The target is a bacterial GRAM domain-containing protein: MKIDLAPNEKLLREGAANLQRGLETVGGRLVLTDSRLVFSSHAFNVRTGTTDIPLSAVQSVRPCWTRFLGLFPLMPNSLAVATESGDHRFVLSGRSAWADAIGSAVSRLRA

The starting design is a 63-residue minibinder: SREKIEWVLKNIAIVAFLMKAVKRYMPGPLGRKAYRFLKNQMPIALEELEEEEEEEEEEEEEN

Folding the sequences together gives this model.
Amino acid sequence: MKIDLAPNEKLLREGAANLQRGLETVGGRLVLTDSRLVFSSHAFNVRTGTTDIPLSAVQSVRPCWTRFLGLFPLMPNSLAVATESGDHRFVLSGRSAWADAIGSAVSRLRA
Amino acid sequence: SREKIEWVLKNIAIVAFLMKAVKRYMPGPLGRKAYRFLKNQMPIALEELEEEEEEEEEEEEEN
């Protein structure tokens, strides 16, 4: 188990994802809870390979194209999660379901 | 949807083709990054295919 949940934190969705960093992607798992969106890398370091985004920091979630070599659109299967510190782009299966789940969780938090 | 299944299968084939081309023609550090990028797409695409096939089977059973 790569991601530690708080005692009252509820898991809403989990799945395989790639986090895009420039020309590279990092493979891992994306987890949505009732308070945050967390990416944990498989490959290098459990403790330092985690990207933790509080849902309170999420400004928008936008579908976008996954780009090969940073230029060539390959597939329309990425989500850009905009935050105060910048965008986090995730390559996903079931992109619409992820977008709906994240949007619903953000709405419930802010309601 | 059968159309989405066919589209995902086409993309899997394209990614596989590009992986072979990169491995053969781009042996340097950029090629290794490109290969890893493409390799990481494969499990995502396969999961999408499995999800779409399960949805299609469920829809057929309901009807």
């Amino acid at each position: 188990m790569k991601i530690d949940l708080a005692p009252n934190e509820k898991l809403l969705r989990e799945g395989a994802a790639n986090l895009q960093r420039g020309l590279e992607t990092v493979g891992g798992r994306l987890v949505l809870t009732d308070s945050r969106l967390v990416f944990s890398s498989h490959a290098f370091n459990v403790r330092t390979g985690t990207t933790d985004i509080p849902l309170s920091a999420v400004q928008s979630v936008r579908p976008c194209w996954t780009r090969f070599l940073g230029l060539f659109p390959l597939m329309p299967n990425s989500l850009a999660v905009a935050t105060e510190s910048g965008d986090h782009r995730f390559v996903l299966s079931g992109r619409s379901a992820w977008a709906d789940a994240i949007g619903s969780a953000v709405s419930r938090l802010r309601a | 949807s059968r159309e989405k299944i066919e589209w995902v299968l086409k993309n899997i084939a394209i990614v596989a083709f590009l992986m072979k081309a990169v491995k053969r023609y781009m042996p340097g550090p950029l090629g290794r990054k490109a290969y890893r990028f493409l390799k990481n797409q494969m499990p995502i695409a396969l999961e999408e295919l499995e999800e779409e096939e399960e949805e299609e089977e469920e829809e057929e059973e309901e009807n």

The site consists of target strands and adjoining loops. Along the binder's second helix, Lys33 pairs with target Glu24, Phe37 and Leu38 meet target Phe68, and Ile44 lies across target Ala16 to Asn18 and Val91 to Ser93. The binder's first helix reaches target Met75 and Pro76. Every structure and binding effect described here is a computational prediction, not a measurement.

The first candidate, Asn11Val, performs about as well in silico as the starting design, which remains the current lead. Valine touches target Met75 from the first helix, as asparagine does. Binder Val15 and Leu18 pick up target Leu74 and Phe68, and binder Phe37 reaches target Gln20, while binder Ile44 loses target Asn18. These shifts bring no clear net benefit.

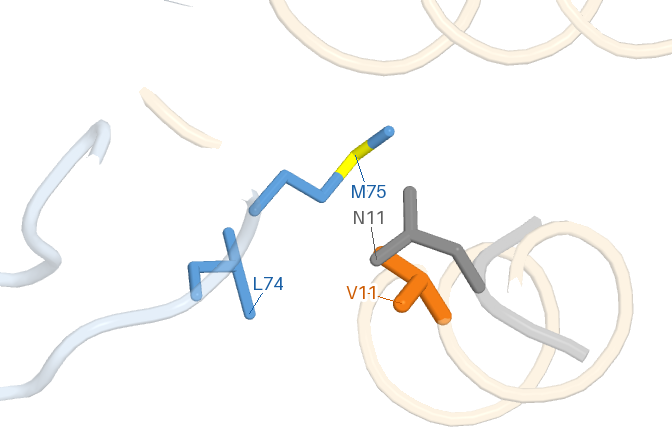
Asn11Val beside target Leu74 and Met75, with the old side chain in gray, the new one in orange and target residues in blue. In every panel, a dashed line is a polar contact in that particular model; the description keeps to bonds found in a majority of the models.

With Asn40Gln and Glu48Leu together, predicted affinity falls sharply. In the lead's second helix, Asn40 hydrogen-bonds to target Asn18 and Thr25, and Glu48 to the backbone of target Gly94. The candidate cannot be placed reliably on the target. A leucine side chain cannot make the Gly94 bond, but either change could be responsible.

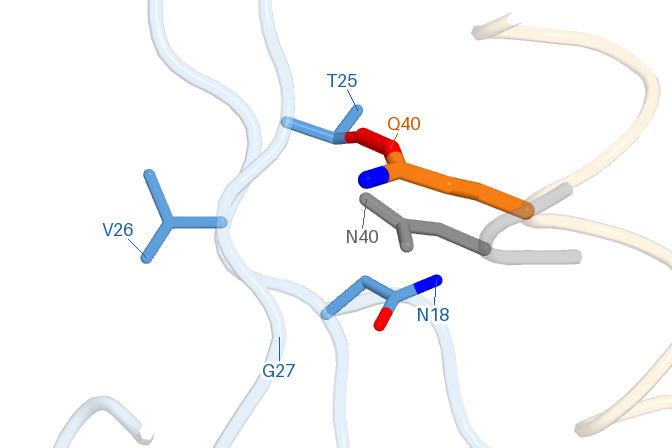
Asn40Gln with target Asn18, Thr25, Val26 and Gly27.

Lys33Leu plus Phe37Tyr underperforms by a wide margin in silico, leaving no dependable binding geometry. Leucine removes the charge that pairs with target Glu24, while tyrosine adds a hydroxyl to a ring nestled among target Thr25, Thr66, Arg67, Phe68 and Leu74. Their effects cannot be separated here.

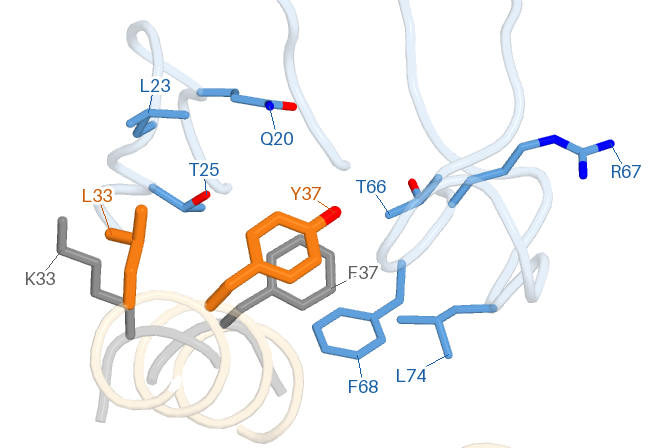
Phe37Tyr and Lys33Leu with target residues including Leu23, Thr25, Phe68 and Leu74.

Asn11Arg lowers predicted affinity. Arginine keeps the contact with target Met75, but binder Glu48 loses its hydrogen bond to target Gly94. A positive charge may be poorly suited to the nonpolar surface around that methionine.

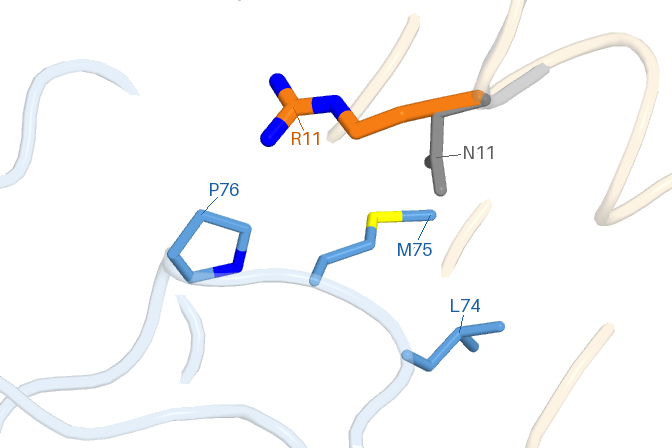
Asn11Arg near target Leu74, Met75 and Pro76.

Predicted affinity drops steeply with Phe37His. Phenylalanine fills the patch around target Phe68 and Leu74, whereas the histidine candidate has no trustworthy placement. The smaller, more polar ring probably covers this surface less well and costs more to remove from water.

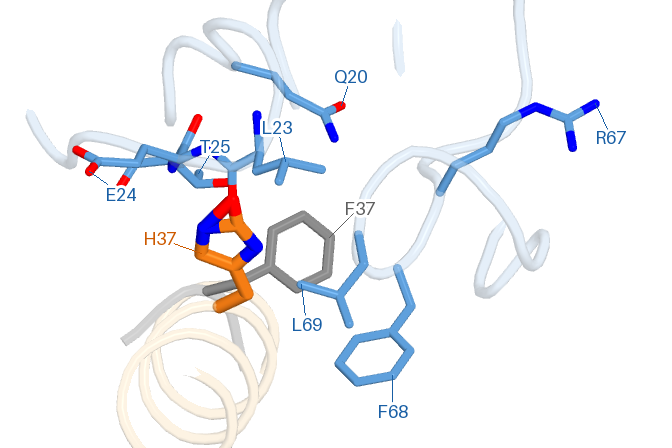
Phe37His with target residues including Gln20, Thr25, Arg67 and Phe68.

Leu38Lys underperforms heavily in silico. The lead's leucine rests against target Phe68, and with lysine there the binder's position becomes uncertain. The likely cause is a charge introduced into a hydrophobic contact.

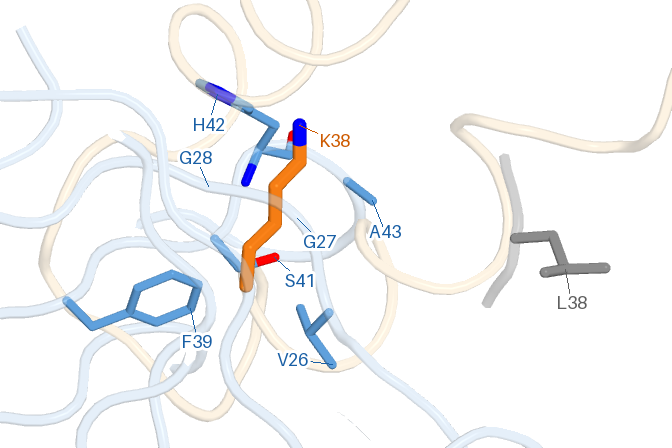
Leu38Lys laid onto the earlier design's pose, with target residues including Val26, Phe39 and His42.

Asn11Met leaves predicted affinity essentially level. Methionine takes over the contact with target Met75, which binder Gln41 now also touches. As with valine, nonpolar character alone seems to add little, and the starting design stays in place.

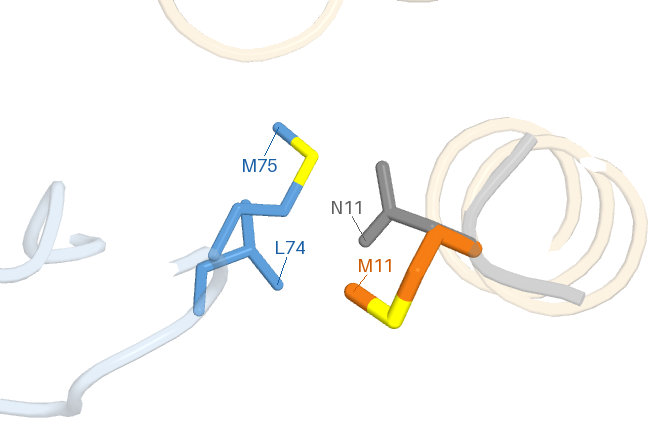
Asn11Met beside target Leu74 and Met75.

Combining Asn40Trp with Gln41Glu causes a large fall in predicted affinity, and no credible complex emerges. Tryptophan may be too bulky where binder Asn40 meets target Asn18 and Thr25. Glutamate puts a charge where binder Gln41 only grazes target residues such as Leu74 and Val91. Either could account for the loss.

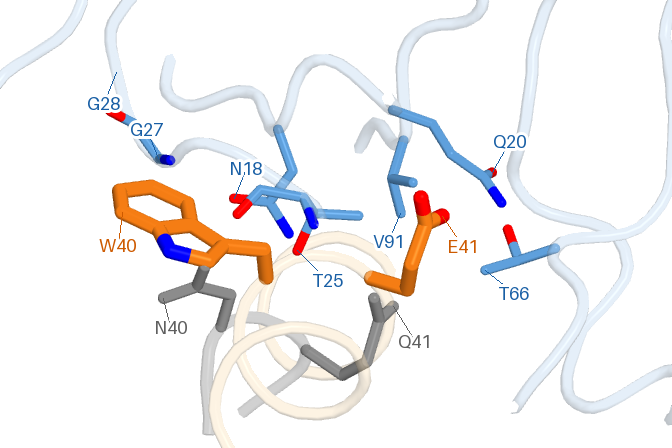
Asn40Trp and Gln41Glu laid onto the earlier design's pose, with target residues including Asn18, Thr25, Thr66 and Val91.

The candidate carrying Asn11Tyr and Glu48Gln outperforms the starting design in silico and becomes the current lead. Tyrosine spans target Leu74 as well as Met75. Glutamine retains the bond to the backbone of target Gly94 and hydrogen-bonds to target Ser93 through both its backbone and its side chain, where glutamate simply lay against the serine. Binder Phe37 also reaches target Gln20. Broader packing and better hydrogen bonding may both contribute.

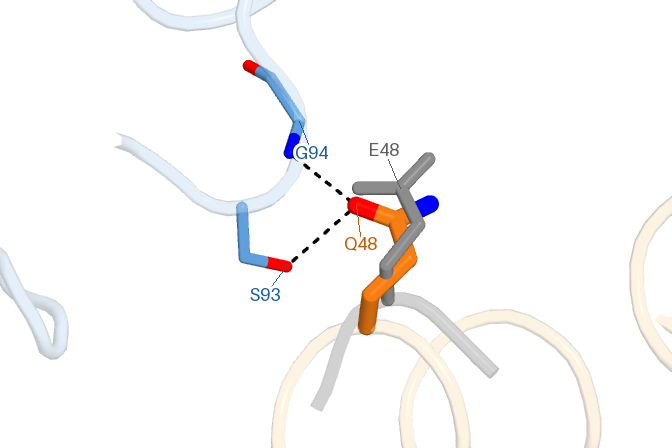
Glu48Gln with target Ser93 and Gly94.

Predicted affinity rises with Glu56Ala, which is carried forward. Neither residue makes a lasting target contact from this position late in the second helix, so contacts do not explain the gain. Alanine may stabilize the helix or ease repulsion in its glutamate-rich tail.

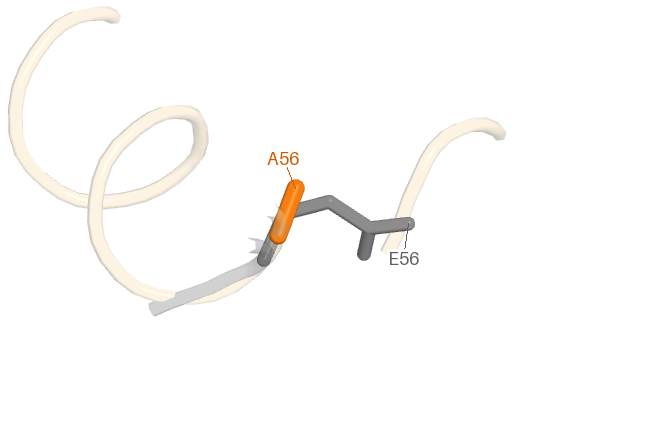
Glu56Ala, with no target residue close enough to be drawn.

Lys33Ile greatly underperforms the current lead in silico. Isoleucine touches target Leu23 and gives up the salt bridge to target Glu24. Binder Phe37 also loses target Gln20, although binder Asn40 gains a bond to the backbone of target Thr25. The charge pair appears to be worth more than the hydrophobic contact replacing it.

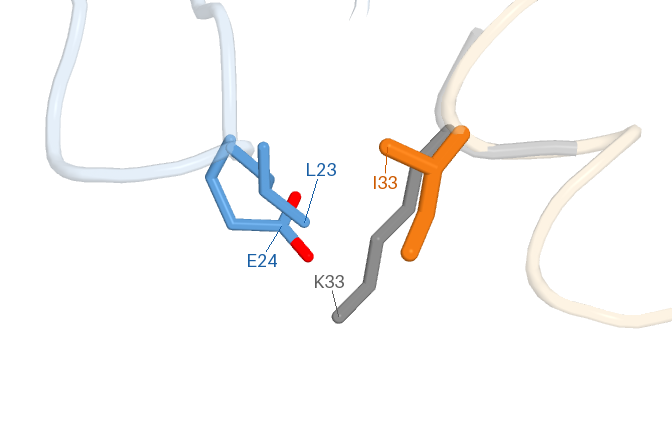
Lys33Ile beside target Leu23 and Glu24.

Glu47Trp sends predicted affinity far down. In the current lead, Glu47 hydrogen-bonds to the backbone of target Ala16 and leans on target Ser93. The tryptophan candidate has no reliable docked arrangement, perhaps because its large ring cannot take over that polar role.

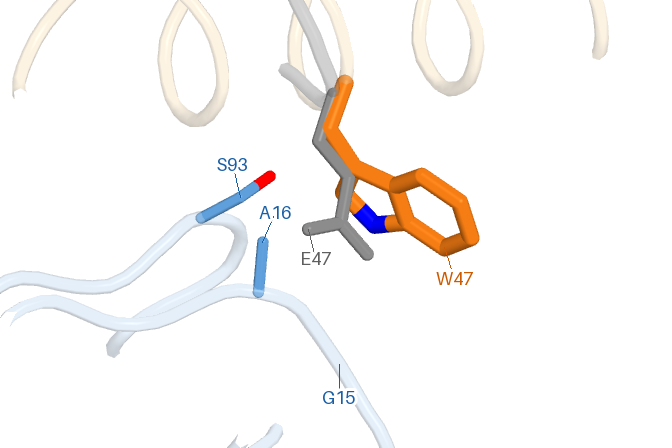
Glu47Trp with target Gly15, Ala16 and Ser93.

Phe37His, now made in the current lead, again underperforms severely in silico. Phenylalanine here touches target Gln20, Thr66, Arg67, Phe68 and Leu74, and histidine leaves the complex poorly defined. The changes adopted elsewhere do not seem to reduce the dependence on this ring.

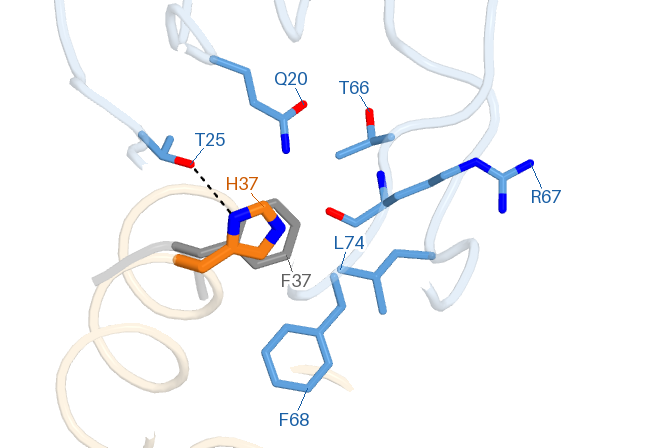
Phe37His among target Gln20, Thr25, Thr66, Arg67, Phe68 and Leu74.

With Tyr11Met, predicted affinity falls. Methionine holds on to target Met75 but misses target Leu74, and binder Gln41 gains a contact with that same Met75 as binder Trp7 loses one. This suggests that tyrosine's broad ring contributes in its own right, though it leaves the contribution of binder Gln48 unsettled.

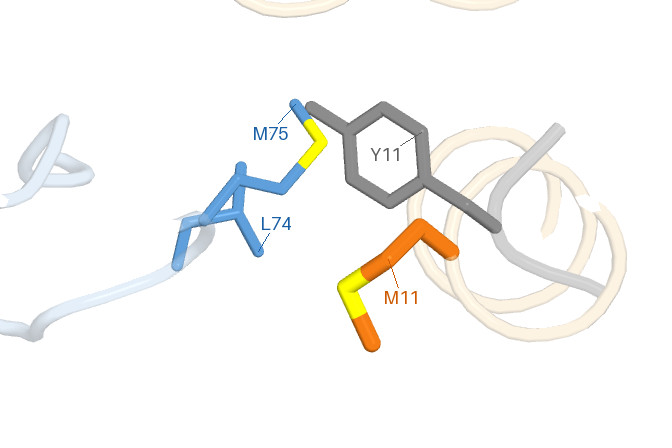
Tyr11Met beside target Leu74 and Met75.

Glu47Met falls far short of the current lead in silico. Methionine preserves the contact with target Ser93 but loses the hydrogen bond to the backbone of target Ala16. Together with the tryptophan result, this points to a need for a polar or acidic group here.

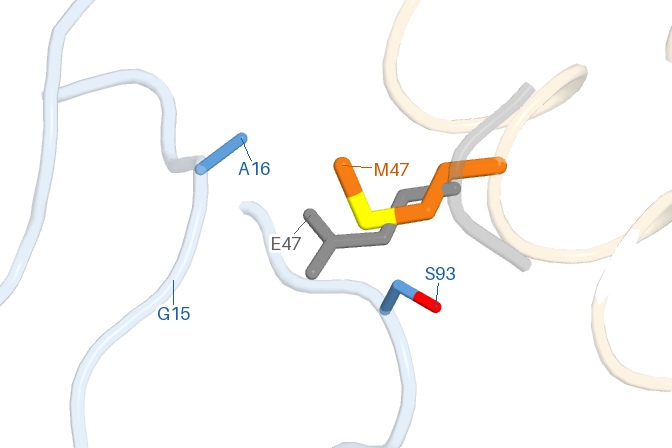
Glu47Met with target Gly15, Ala16 and Ser93.

Pairing Pro43Lys with Glu51Leu cuts predicted affinity sharply. Proline has no persistent target contact, and lysine merely brushes target His42. Leucine replaces glutamate's hydrogen bond to target Ser93 with simple packing, and binder Gln48 loses its bonds to that serine too. Binder Val22 also parts from target Phe68. The weakened polar network is a plausible cause, but removing proline could also reshape the helix.

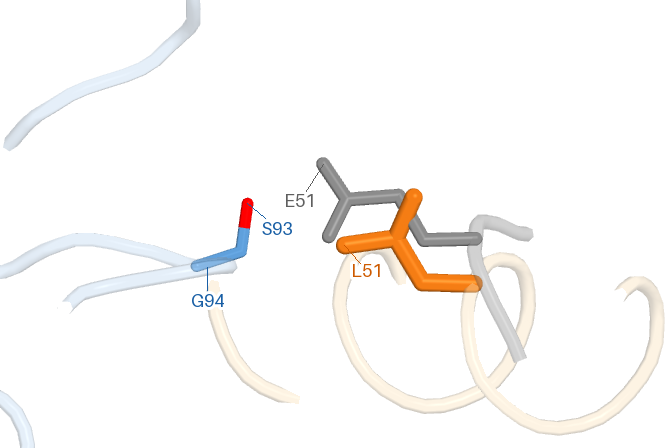
Glu51Leu near target Ser93 and Gly94.

Asn40Leu outperforms the current lead in silico and is kept. The hydrogen bond to target Asn18 survives, since it comes from the binder's backbone. Leucine extends the side-chain contact from target Thr25 to Val26 and Gly27, and binder Phe37 regains target Thr25. A medium-sized nonpolar side chain appears to suit this stretch of strand.

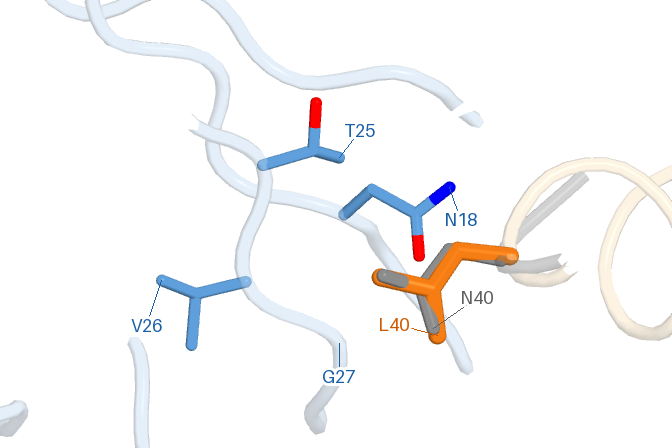
Asn40Leu with target Asn18, Thr25, Val26 and Gly27.

The best design carries Asn11Tyr, Asn40Leu, Glu48Gln and Glu56Ala, has a confidently modelled interface and far outperforms the start in silico: SREKIEWVLKYIAIVAFLMKAVKRYMPGPLGRKAYRFLKLQMPIALEQLEEEEEEAEEEEEEN

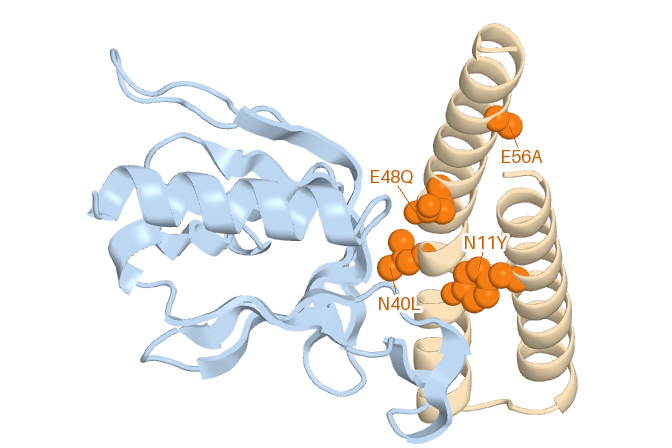
The whole final complex, with the target in pale blue, the binder in pale orange and side chains that differ from the start as orange spheres.

The predictions favor a binder with a hydrophobic center and polar contacts on either side. At the center, binder Phe37 and Leu38 meet target Phe68, binder Leu40 follows target Thr25 to Gly27, and binder Ile44, which is never varied, covers the strands around target Ala17 and Val91. On the first helix, tyrosine is the preferred residue at position 11, reaching both Leu74 and Met75 of the target.

On one flank, the predictions favor binder Lys33 opposite target Glu24. On the other, they favor polar residues around target Ser93 and Gly94, namely binder Glu47, Gln48 and Glu51. The evidence for the last two comes only from paired changes, and Glu47's bond to target Ala16 is not a steady feature of every lead. Away from the interface, alanine is preferred to glutamate at binder position 56. The substitutions to avoid are histidine at 37, a positive charge at 11 or 38, and hydrophobic replacements for the charged residues at 33 and 47.